# Fitting a nanobody to a bacterial nucleotidyltransferase domain

This site mixes oily and aromatic side chains with exposed carboxylates, so a binder has to cover the former without leaving the latter short of water or partners. The target is a bacterial polymerase beta nucleotidyltransferase domain-containing protein, possibly just one domain of it. All structures and binding effects here are computed predictions; none is a laboratory measurement.

Target sequence: MINNDIKEIKDSLFSIAPYIFSNRPVLFAYLYGSYATGNVHPFSDLDIGVYIDDVPDLKYLELELSLSLEIDAKIESDVRTEVRIINNLPLVVIGNIITEGSLIYSINENIRVDFEVYVRKAYFDFLPVIRRYQNTYTDSAVC

Starting nanobody, numbered sequentially along the chain: DVQLVESGGGLVQPGGSLRLSCAASESISNIFLMAWYRQGPGEQRELVAVITQSGSTDYADSVKGRFTISRDNAKNMVYLLMSNLRPEDTAVYYCNRLSRDPWGQGTQVTVSS

Predicted starting complex, target first:
């Protein structure tokens, strides 16, 4: 029963995404978080990451809220949508979105593929450095 | 912030060619997307071409097959080779990292017979 509700929400999202994003400065978008992984809880948001063009930083919140409201209006569910612009997020966060998320919209697949390669390459190059610092910090705390 | 300086514009006859250059003040090696935009008289600025860090490109339909974007990450340069130019290509051309303020001065391209 819960899995069918998740599937219906995801199917609805995939169906409406072309209409919502094609009229906005969105190059590609991902479903991520609990709805992408299937670990949905009663207060889980429908988390959507968008990679955008031609929007000043001052307008980010306005665009995020506008997209969230438009998606909520078209999805017949009590779930709340949270749209996040991903252009300037930390590489670890973007890497998790791409790895555990699902692509729901793309204006150009070659650019999207290159973006994912770019992020994964930088993410994996950086990951050993993070793990080395974490191990050093943990070892230092063991006395 | 990266400062971008456009150059290479000018007056050219229809069917002619121009090569626009964009010089960056800092390294562009870690900038995922570089792009050329243009703005005609009384028009909104429009995306013309994009190039990824690894060299994948895309173009507006109006210029596809006539324009070629390229980038030289080692020299911090982005280029737009425009061929078979038409009067409707008349515009100020801007280079940017995916629609970020501030914009440069641009370079004027005028195609006139």
């Amino acid at each position: 029963m819960i899995n069918n509700d998740i599937k219906e929400i995801k199917d609805s999202l995939f169906s409406i995404a072309p209409y919502i994003f094609s009229n906005r400065p969105v190059l590609f978008a991902y479903l991520y978080g609990s709805y992408a992984t299937g670990n949905v809880h009663p207060f889980s948001d429908l988390d959507i990451g968008v990679y955008i063009d031609d929007v000043p930083d001052l307008k980010y919140l306005e665009l995020e809220l506008s997209l969230s409201l438009e998606i909520d209006a078209k999805i017949e569910s009590d779930v709340r949508t949270e749209v996040r612009i991903i252009n300037n997020l930390p590489l670890v966060v973007i890497g998790n979105i791409i790895t555990e998320g699902s692509l729901i919209y793309s204006i150009n697949e070659n650019i999207r593929v290159d973006f994912e390669v770019y992020v994964r390459k930088a993410y994996f190059d950086f990951l050993p450095v993070i793990r080395r610092y974490q191990n050093t910090y943990t070892d230092s705390a063991v006395c | 912030d990266v400062q971008l300086v456009e150059s290479g514009g000018g007056l050219v006859q229809p069917g002619g060619s121009l090569r626009l250059s964009c010089a960056a003040s800092e390294s562009i090696s870690n900038i995922f997307l570089m792009a050329w935009y243009r703005q005609g008289p009384g028009e909104q600025r429009e995306l013309v071409a994009v190039i990824t860090q690894s060299g994948s490109t895309d173009y507006a339909d109006s210029v596809k097959g006539r324009f070629t974007i390229s980038r030289d990450n080692a020299k911090n340069m982005v280029y737009l080779l425009m061929s078979n130019l038409r009067p409707e290509d008349t515009a100020v051309y801007y280079c940017n990292r995916l629609s970020r303020d501030p914009w440069g001065q641009g370079t004027q391209v005028t195609v006139s017979s």

At the outset, binder Phe32 lies against target Tyr51 and helical residues Ile111, Asp114, Phe115 and Tyr118. Binder Thr52, Ser54 and Ser56 hydrogen-bond to that aspartate, while CDR3 reaches target Leu27, Asp53, Asp54 and Asp57.

## 1. Q53S

In CDR2, Q53S is predicted to be harmless. The binder's glutamine rests on target Tyr118, which the shorter serine only grazes, and binder Phe32 loses contact with target Tyr51. The glutamine's packing seems dispensable, but the starting design remains the running best.

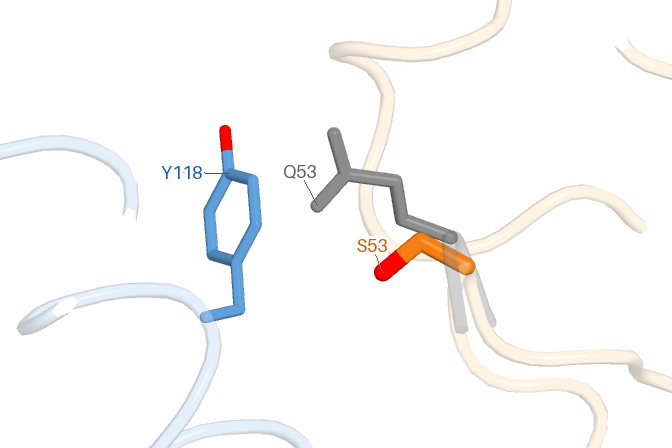
Q53S beside target Tyr118, with the old side chain gray, the new one orange and target residues blue. These views use one predicted model apiece and draw its polar contacts as dashes; only those that persist from model to model count as bonds in the text.

## 2. D58S, L98K

Pairing D58S in CDR2 with L98K in CDR3 is predicted to be very harmful. Binder Asp58 normally hydrogen-bonds to target Asn108, and binder Leu98 covers target Leu27, Tyr51 and Asp53. The mutant has no reliable pose and is dropped. A charge on that partly oily patch may be costly, though either swap could be responsible.

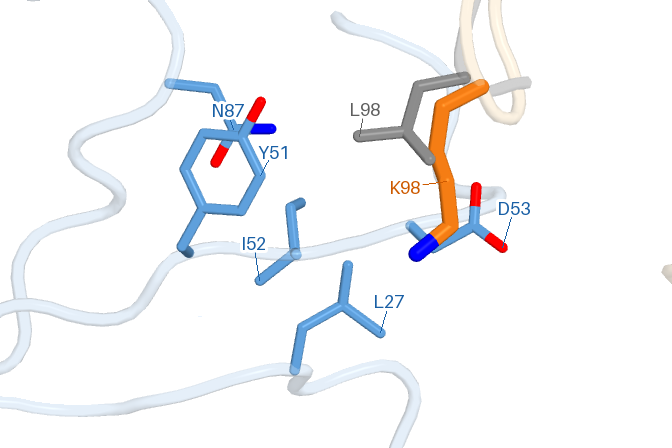
L98K, overlaid on the earlier pose, near target Leu27, Tyr51 and Asp53.

## 3. L33I, T52I, S99T

This mutant carries L33I, T52I and S99T, one in each CDR, and is predicted to be severely harmful. It cannot be placed with confidence and is discarded. Isoleucine lacks the hydroxyl that binder Thr52 offers target Asp114, a plausible cause. However, the other swaps add branching near the binder's backbone, where Leu33 skims the target and Ser99 bonds to the backbone of target Asp54.

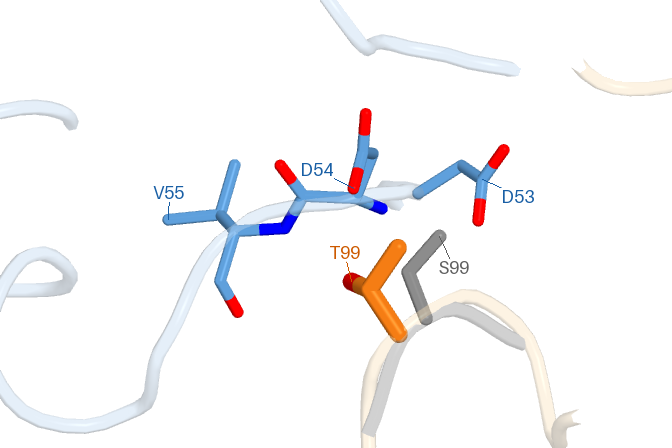
S99T, overlaid on the earlier pose, near target Asp53, Asp54 and Val55.

## 4. S54A

The CDR2 swap S54A is predicted to be helpful and gives a new running best. Alanine gives up the serine's hydrogen bond to target Asp114, and binder Ser99 loses its bond to the backbone of target Asp54. These losses do not explain the gain, but they show that a modelled hydrogen bond is not always worth keeping.

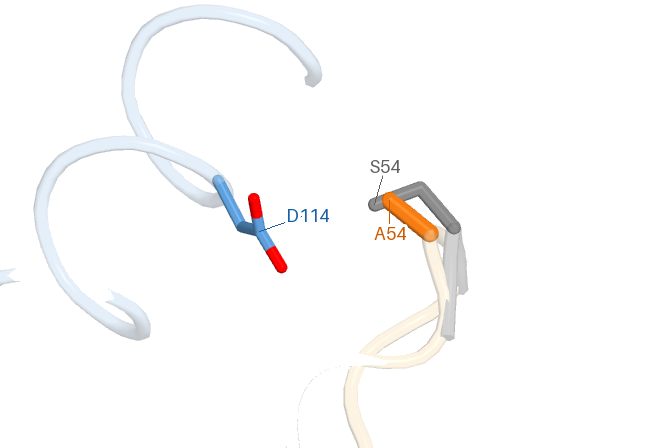
S54A beside target Asp114.

## 5. N30G, F32W, R100K

Together, N30G and F32W in CDR1 and R100K in CDR3 are predicted to be helpful, and all are carried forward. Binder Trp32 gives up the phenylalanine's contact with target Asp114, keeps the rest, reaches target Phe28 and hydrogen-bonds to target Tyr51. A broad ring with an NH donor plausibly suits this aromatic patch, although the swap is not tested alone.

Meanwhile, binder Gly30 loses the asparagine's backbone bond to target Tyr118, and binder Gln53 leaves that ring. Binder Arg100, which by now bonds to target Asn88, becomes a lysine with no stable partner.

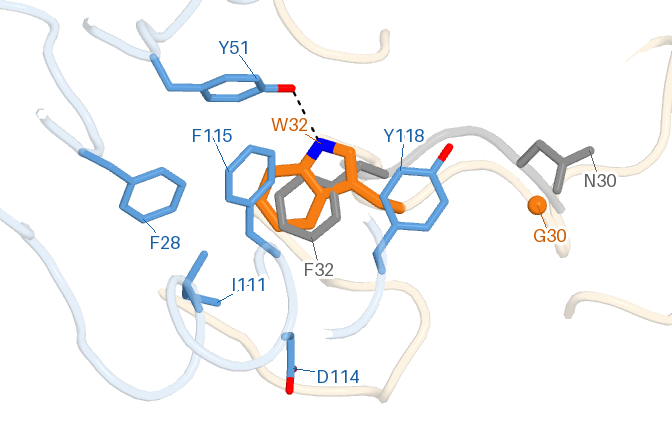
F32W and N30G among target Phe28, Tyr51, Ile111, Asp114, Phe115 and Tyr118.

## 6. G55S

The prediction for G55S in CDR2 is that it is harmless. Neither residue makes lasting contact with the target. A salt bridge that the running best has between framework Arg45 and target Asp54 disappears at no evident cost. The glycine stays.

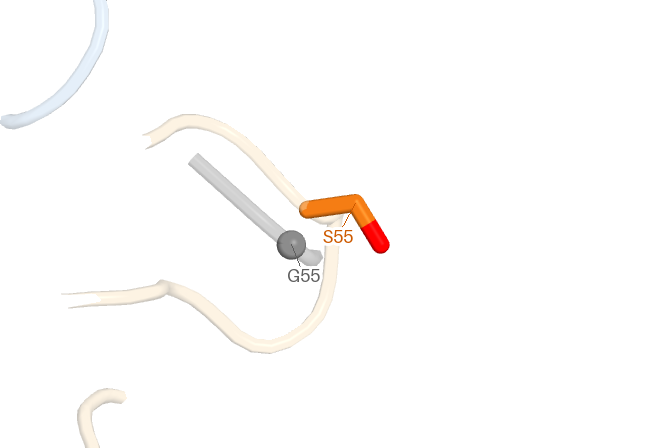
G55S, with no target residue close enough to draw.

## 7. T52A, S56N, S99N

Combining T52A and S56N in CDR2 with S99N in CDR3 is predicted to be highly harmful. No dependable pose emerges, and the mutant is set aside. Binder Ser99 was only brushing target Asp53, so suspicion falls more on removing the Thr52 and Ser56 hydroxyls that hold target Asp114.

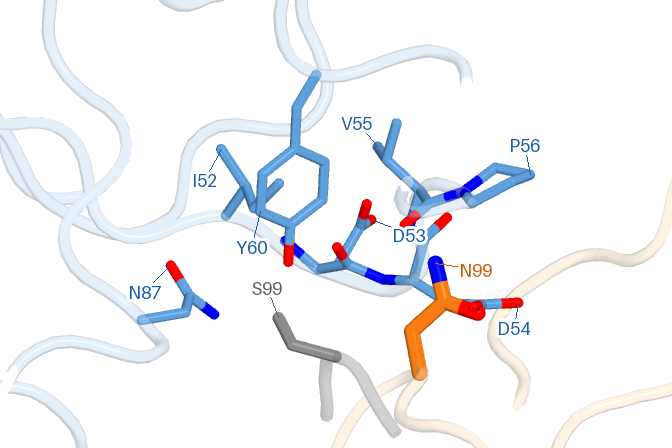
S99N, overlaid on the earlier pose, near target Asp53, Asp54 and Val55.

## 8. V50M, D101G

With V50M in CDR2 and D101G in CDR3, the mutant is predicted to be helpful and becomes the running best. Binder Val50 scarcely reaches target Ile111, whereas the longer, flexible methionine packs against both Ile107 and Ile111. That added hydrophobic contact is a likely contributor. Binder position 101 has no steady contact either way, but removing a negative charge opposite an acidic site could also matter.

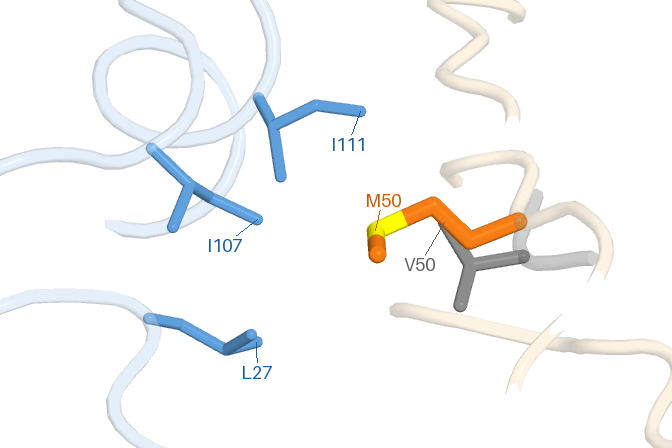
V50M near target Leu27, Ile107 and Ile111.

## 9. S56D

On its own, S56D in CDR2 is predicted to be very harmful, so the serine stays. Binder Ser56 touches target Asn110 and hydrogen-bonds to Asp114; aspartate instead puts a negative charge beside that carboxylate, and repulsion probably follows. Binder Trp32 also switches its hydrogen bond from target Tyr51 to Asp114, and binder Met50 loses target Ile107.

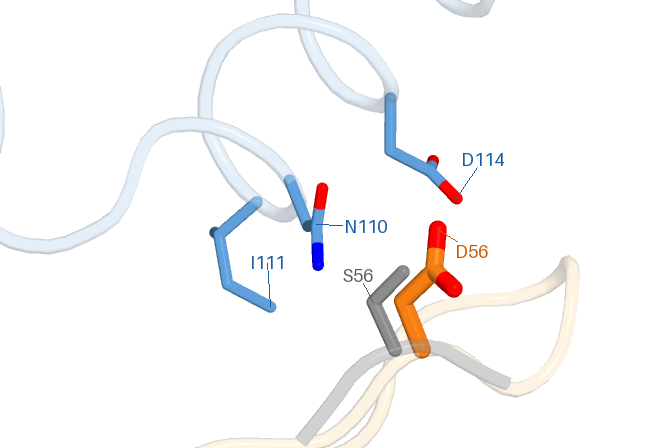
S56D near target Asn110, Ile111 and Asp114.

## 10. T52Y

Another single CDR2 swap, T52Y, is predicted to be strongly harmful and is not kept. The mutant's placement is too uncertain to read. Binder Thr52 packs against target Ile111 while bonding to Asp114. Tyrosine retains a hydroxyl but carries it much farther out, suggesting that this position needs compactness as well as a donor.

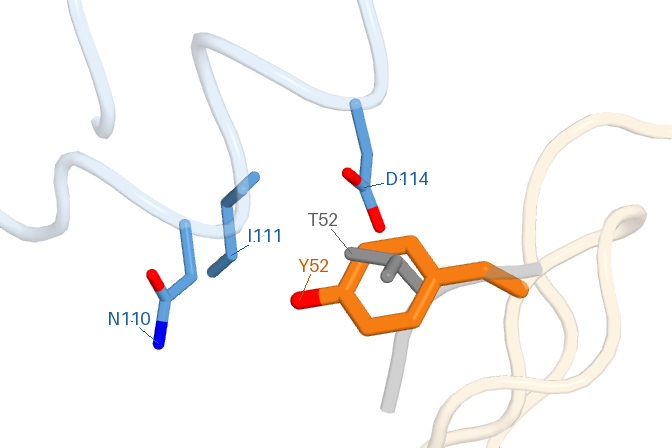
T52Y near target Asn110, Ile111 and Asp114.

## 11. M50L, T52K, D58N

The CDR2 trio M50L, T52K and D58N is predicted to be severely harmful. It yields no trustworthy pose and is dropped. Lysine could in principle pair with target Asp114, but may be too long for the threonine's place. The other swaps cloud that reading, since they alter the binder residues facing target Ile107, Asn108 and Ile111.

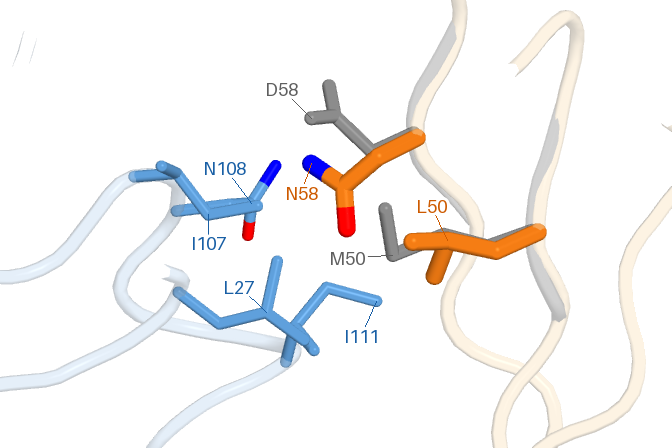
M50L and D58N, overlaid on the earlier pose, near target Leu27, Ile107, Asn108 and Ile111.

## 12. S56Y, T57S, L98P

S56Y and T57S in CDR2, joined by L98P in CDR3, are predicted to be very harmful, and the running best stands. Binder Tyr56 touches target Asp114 without the serine's hydrogen bond, while binder position 57 remains marginal. Binder Pro98 trades the leucine's packing for a backbone bond to target Asp54. Binder Trp32 again turns its hydrogen bond from target Tyr51 to Asp114. The new bonds apparently fail to repay what is lost.

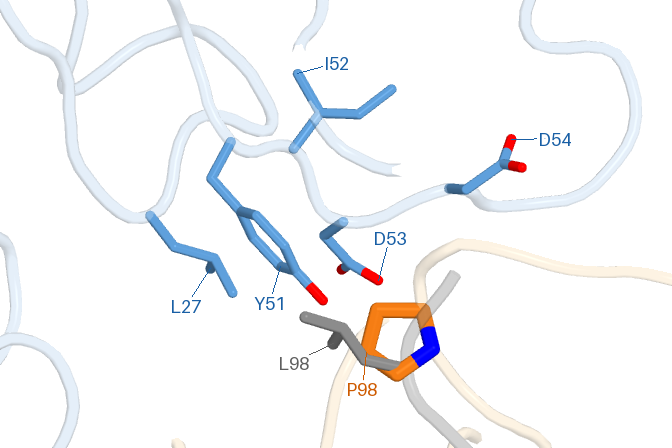
L98P near target Leu27, Tyr51, Asp53 and Asp54.

## 13. M50L, T52G, S56Y

Changing CDR2 by M50L, T52G and S56Y is predicted to be highly harmful, and none is retained. The pose shifts: binder Leu50 has no steady contact, and Gly52 hardly meets target Asp114. Binder Tyr56, Gln53 and Trp32 find new hydrogen bonds to that aspartate, but framework Tyr37 and Arg45 release target Asp53 and Asp54. Engaging Asp114 seems insufficient when the surrounding fit is lost.

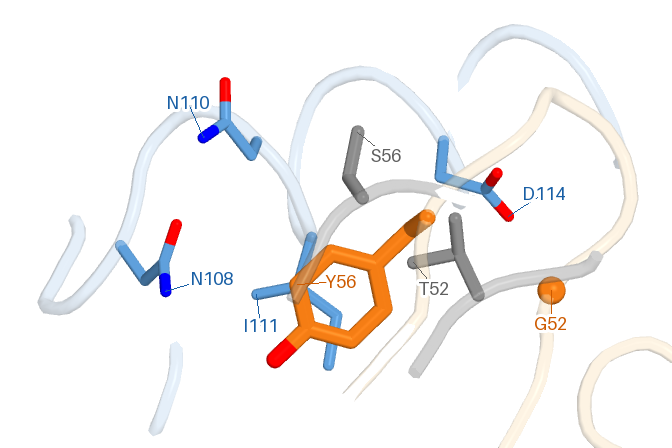
S56Y and T52G near target Asn108, Asn110, Ile111 and Asp114.

## 14. W32F, A54S, L98G

Two reversions, W32F and A54S, together with L98G in CDR3, are predicted to be strongly harmful and are discarded. Binder Phe32 loses target Phe28, Ile111 and the hydrogen bond to Tyr51, while binder Gly98 leaves the leucine's patch uncovered. Binder Ser54 regains its bond to target Asp114. Reduced packing is a reasonable explanation, though the blame cannot be divided.

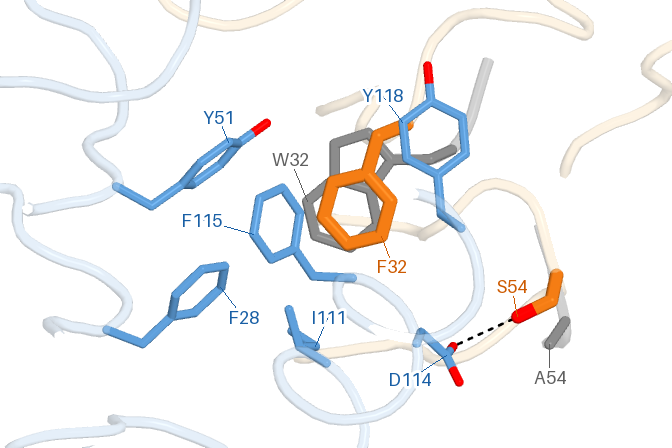
W32F and A54S among target Phe28, Tyr51, Ile111, Asp114, Phe115 and Tyr118.

## 15. M50D, L98E

M50D in CDR2 plus L98E in CDR3 is predicted to be severely harmful. The mutant has no credible pose and is not adopted. Both swaps put carboxylates where the binder covers oily surface, and Glu98 would also face target Asp53. Loss of hydration and charge repulsion may both contribute.

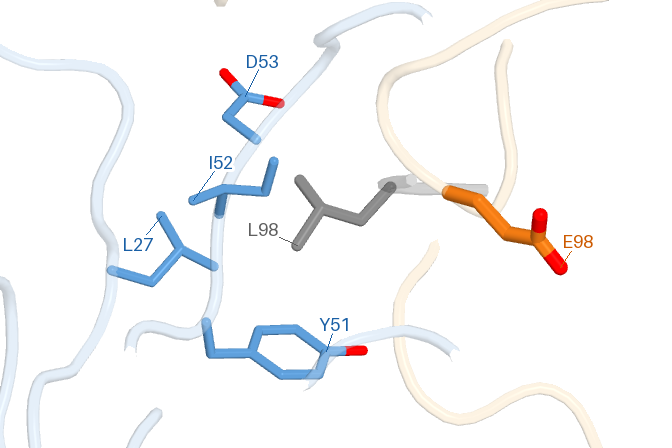
L98E, overlaid on the earlier pose, near target Leu27, Tyr51 and Asp53.

## What this target wants

The best design overall is mutant 8, which carries N30G, F32W, V50M, S54A, R100K and D101G. It is predicted to bind far better than the start, with a confidently modelled interface.

Final sequence: DVQLVESGGGLVQPGGSLRLSCAASESISGIWLMAWYRQGPGEQRELVAMITQAGSTDYADSVKGRFTISRDNAKNMVYLLMSNLRPEDTAVYYCNRLSKGPWGQGTQVTVSS

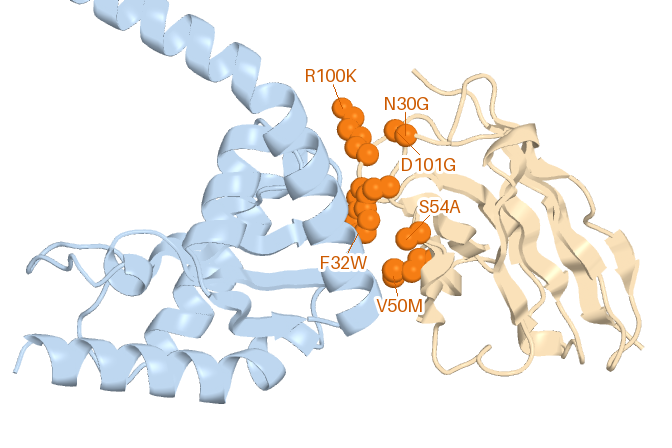
The final complex, with the target pale blue, the binder pale orange and side chains that differ from the start as orange spheres.

The predictions favor a binder with hydrophobic anchors: Trp32 in the aromatic patch around target Tyr51, Met50 against target Ile107 and Ile111, and Leu98 over target Leu27 and Tyr51. Support for each comes from combined swaps. Facing target Asp114, they favor small hydroxyl side chains at binder positions 52 and 56, but alanine over serine at 54.

Polar contacts complete the final model. Binder Asp58 bonds to target Asn108 and binder Tyr37 to target Asp53, while binder Arg45 and Lys100 form salt bridges with target Asp54 and Asp57, respectively.

The clearest predicted liabilities on the binder are a bulky ring at position 52 and a negative charge at 56. Charged residues at 50 or 98, and glycine or proline at 98, also look unfavorable, though they appear only alongside other swaps.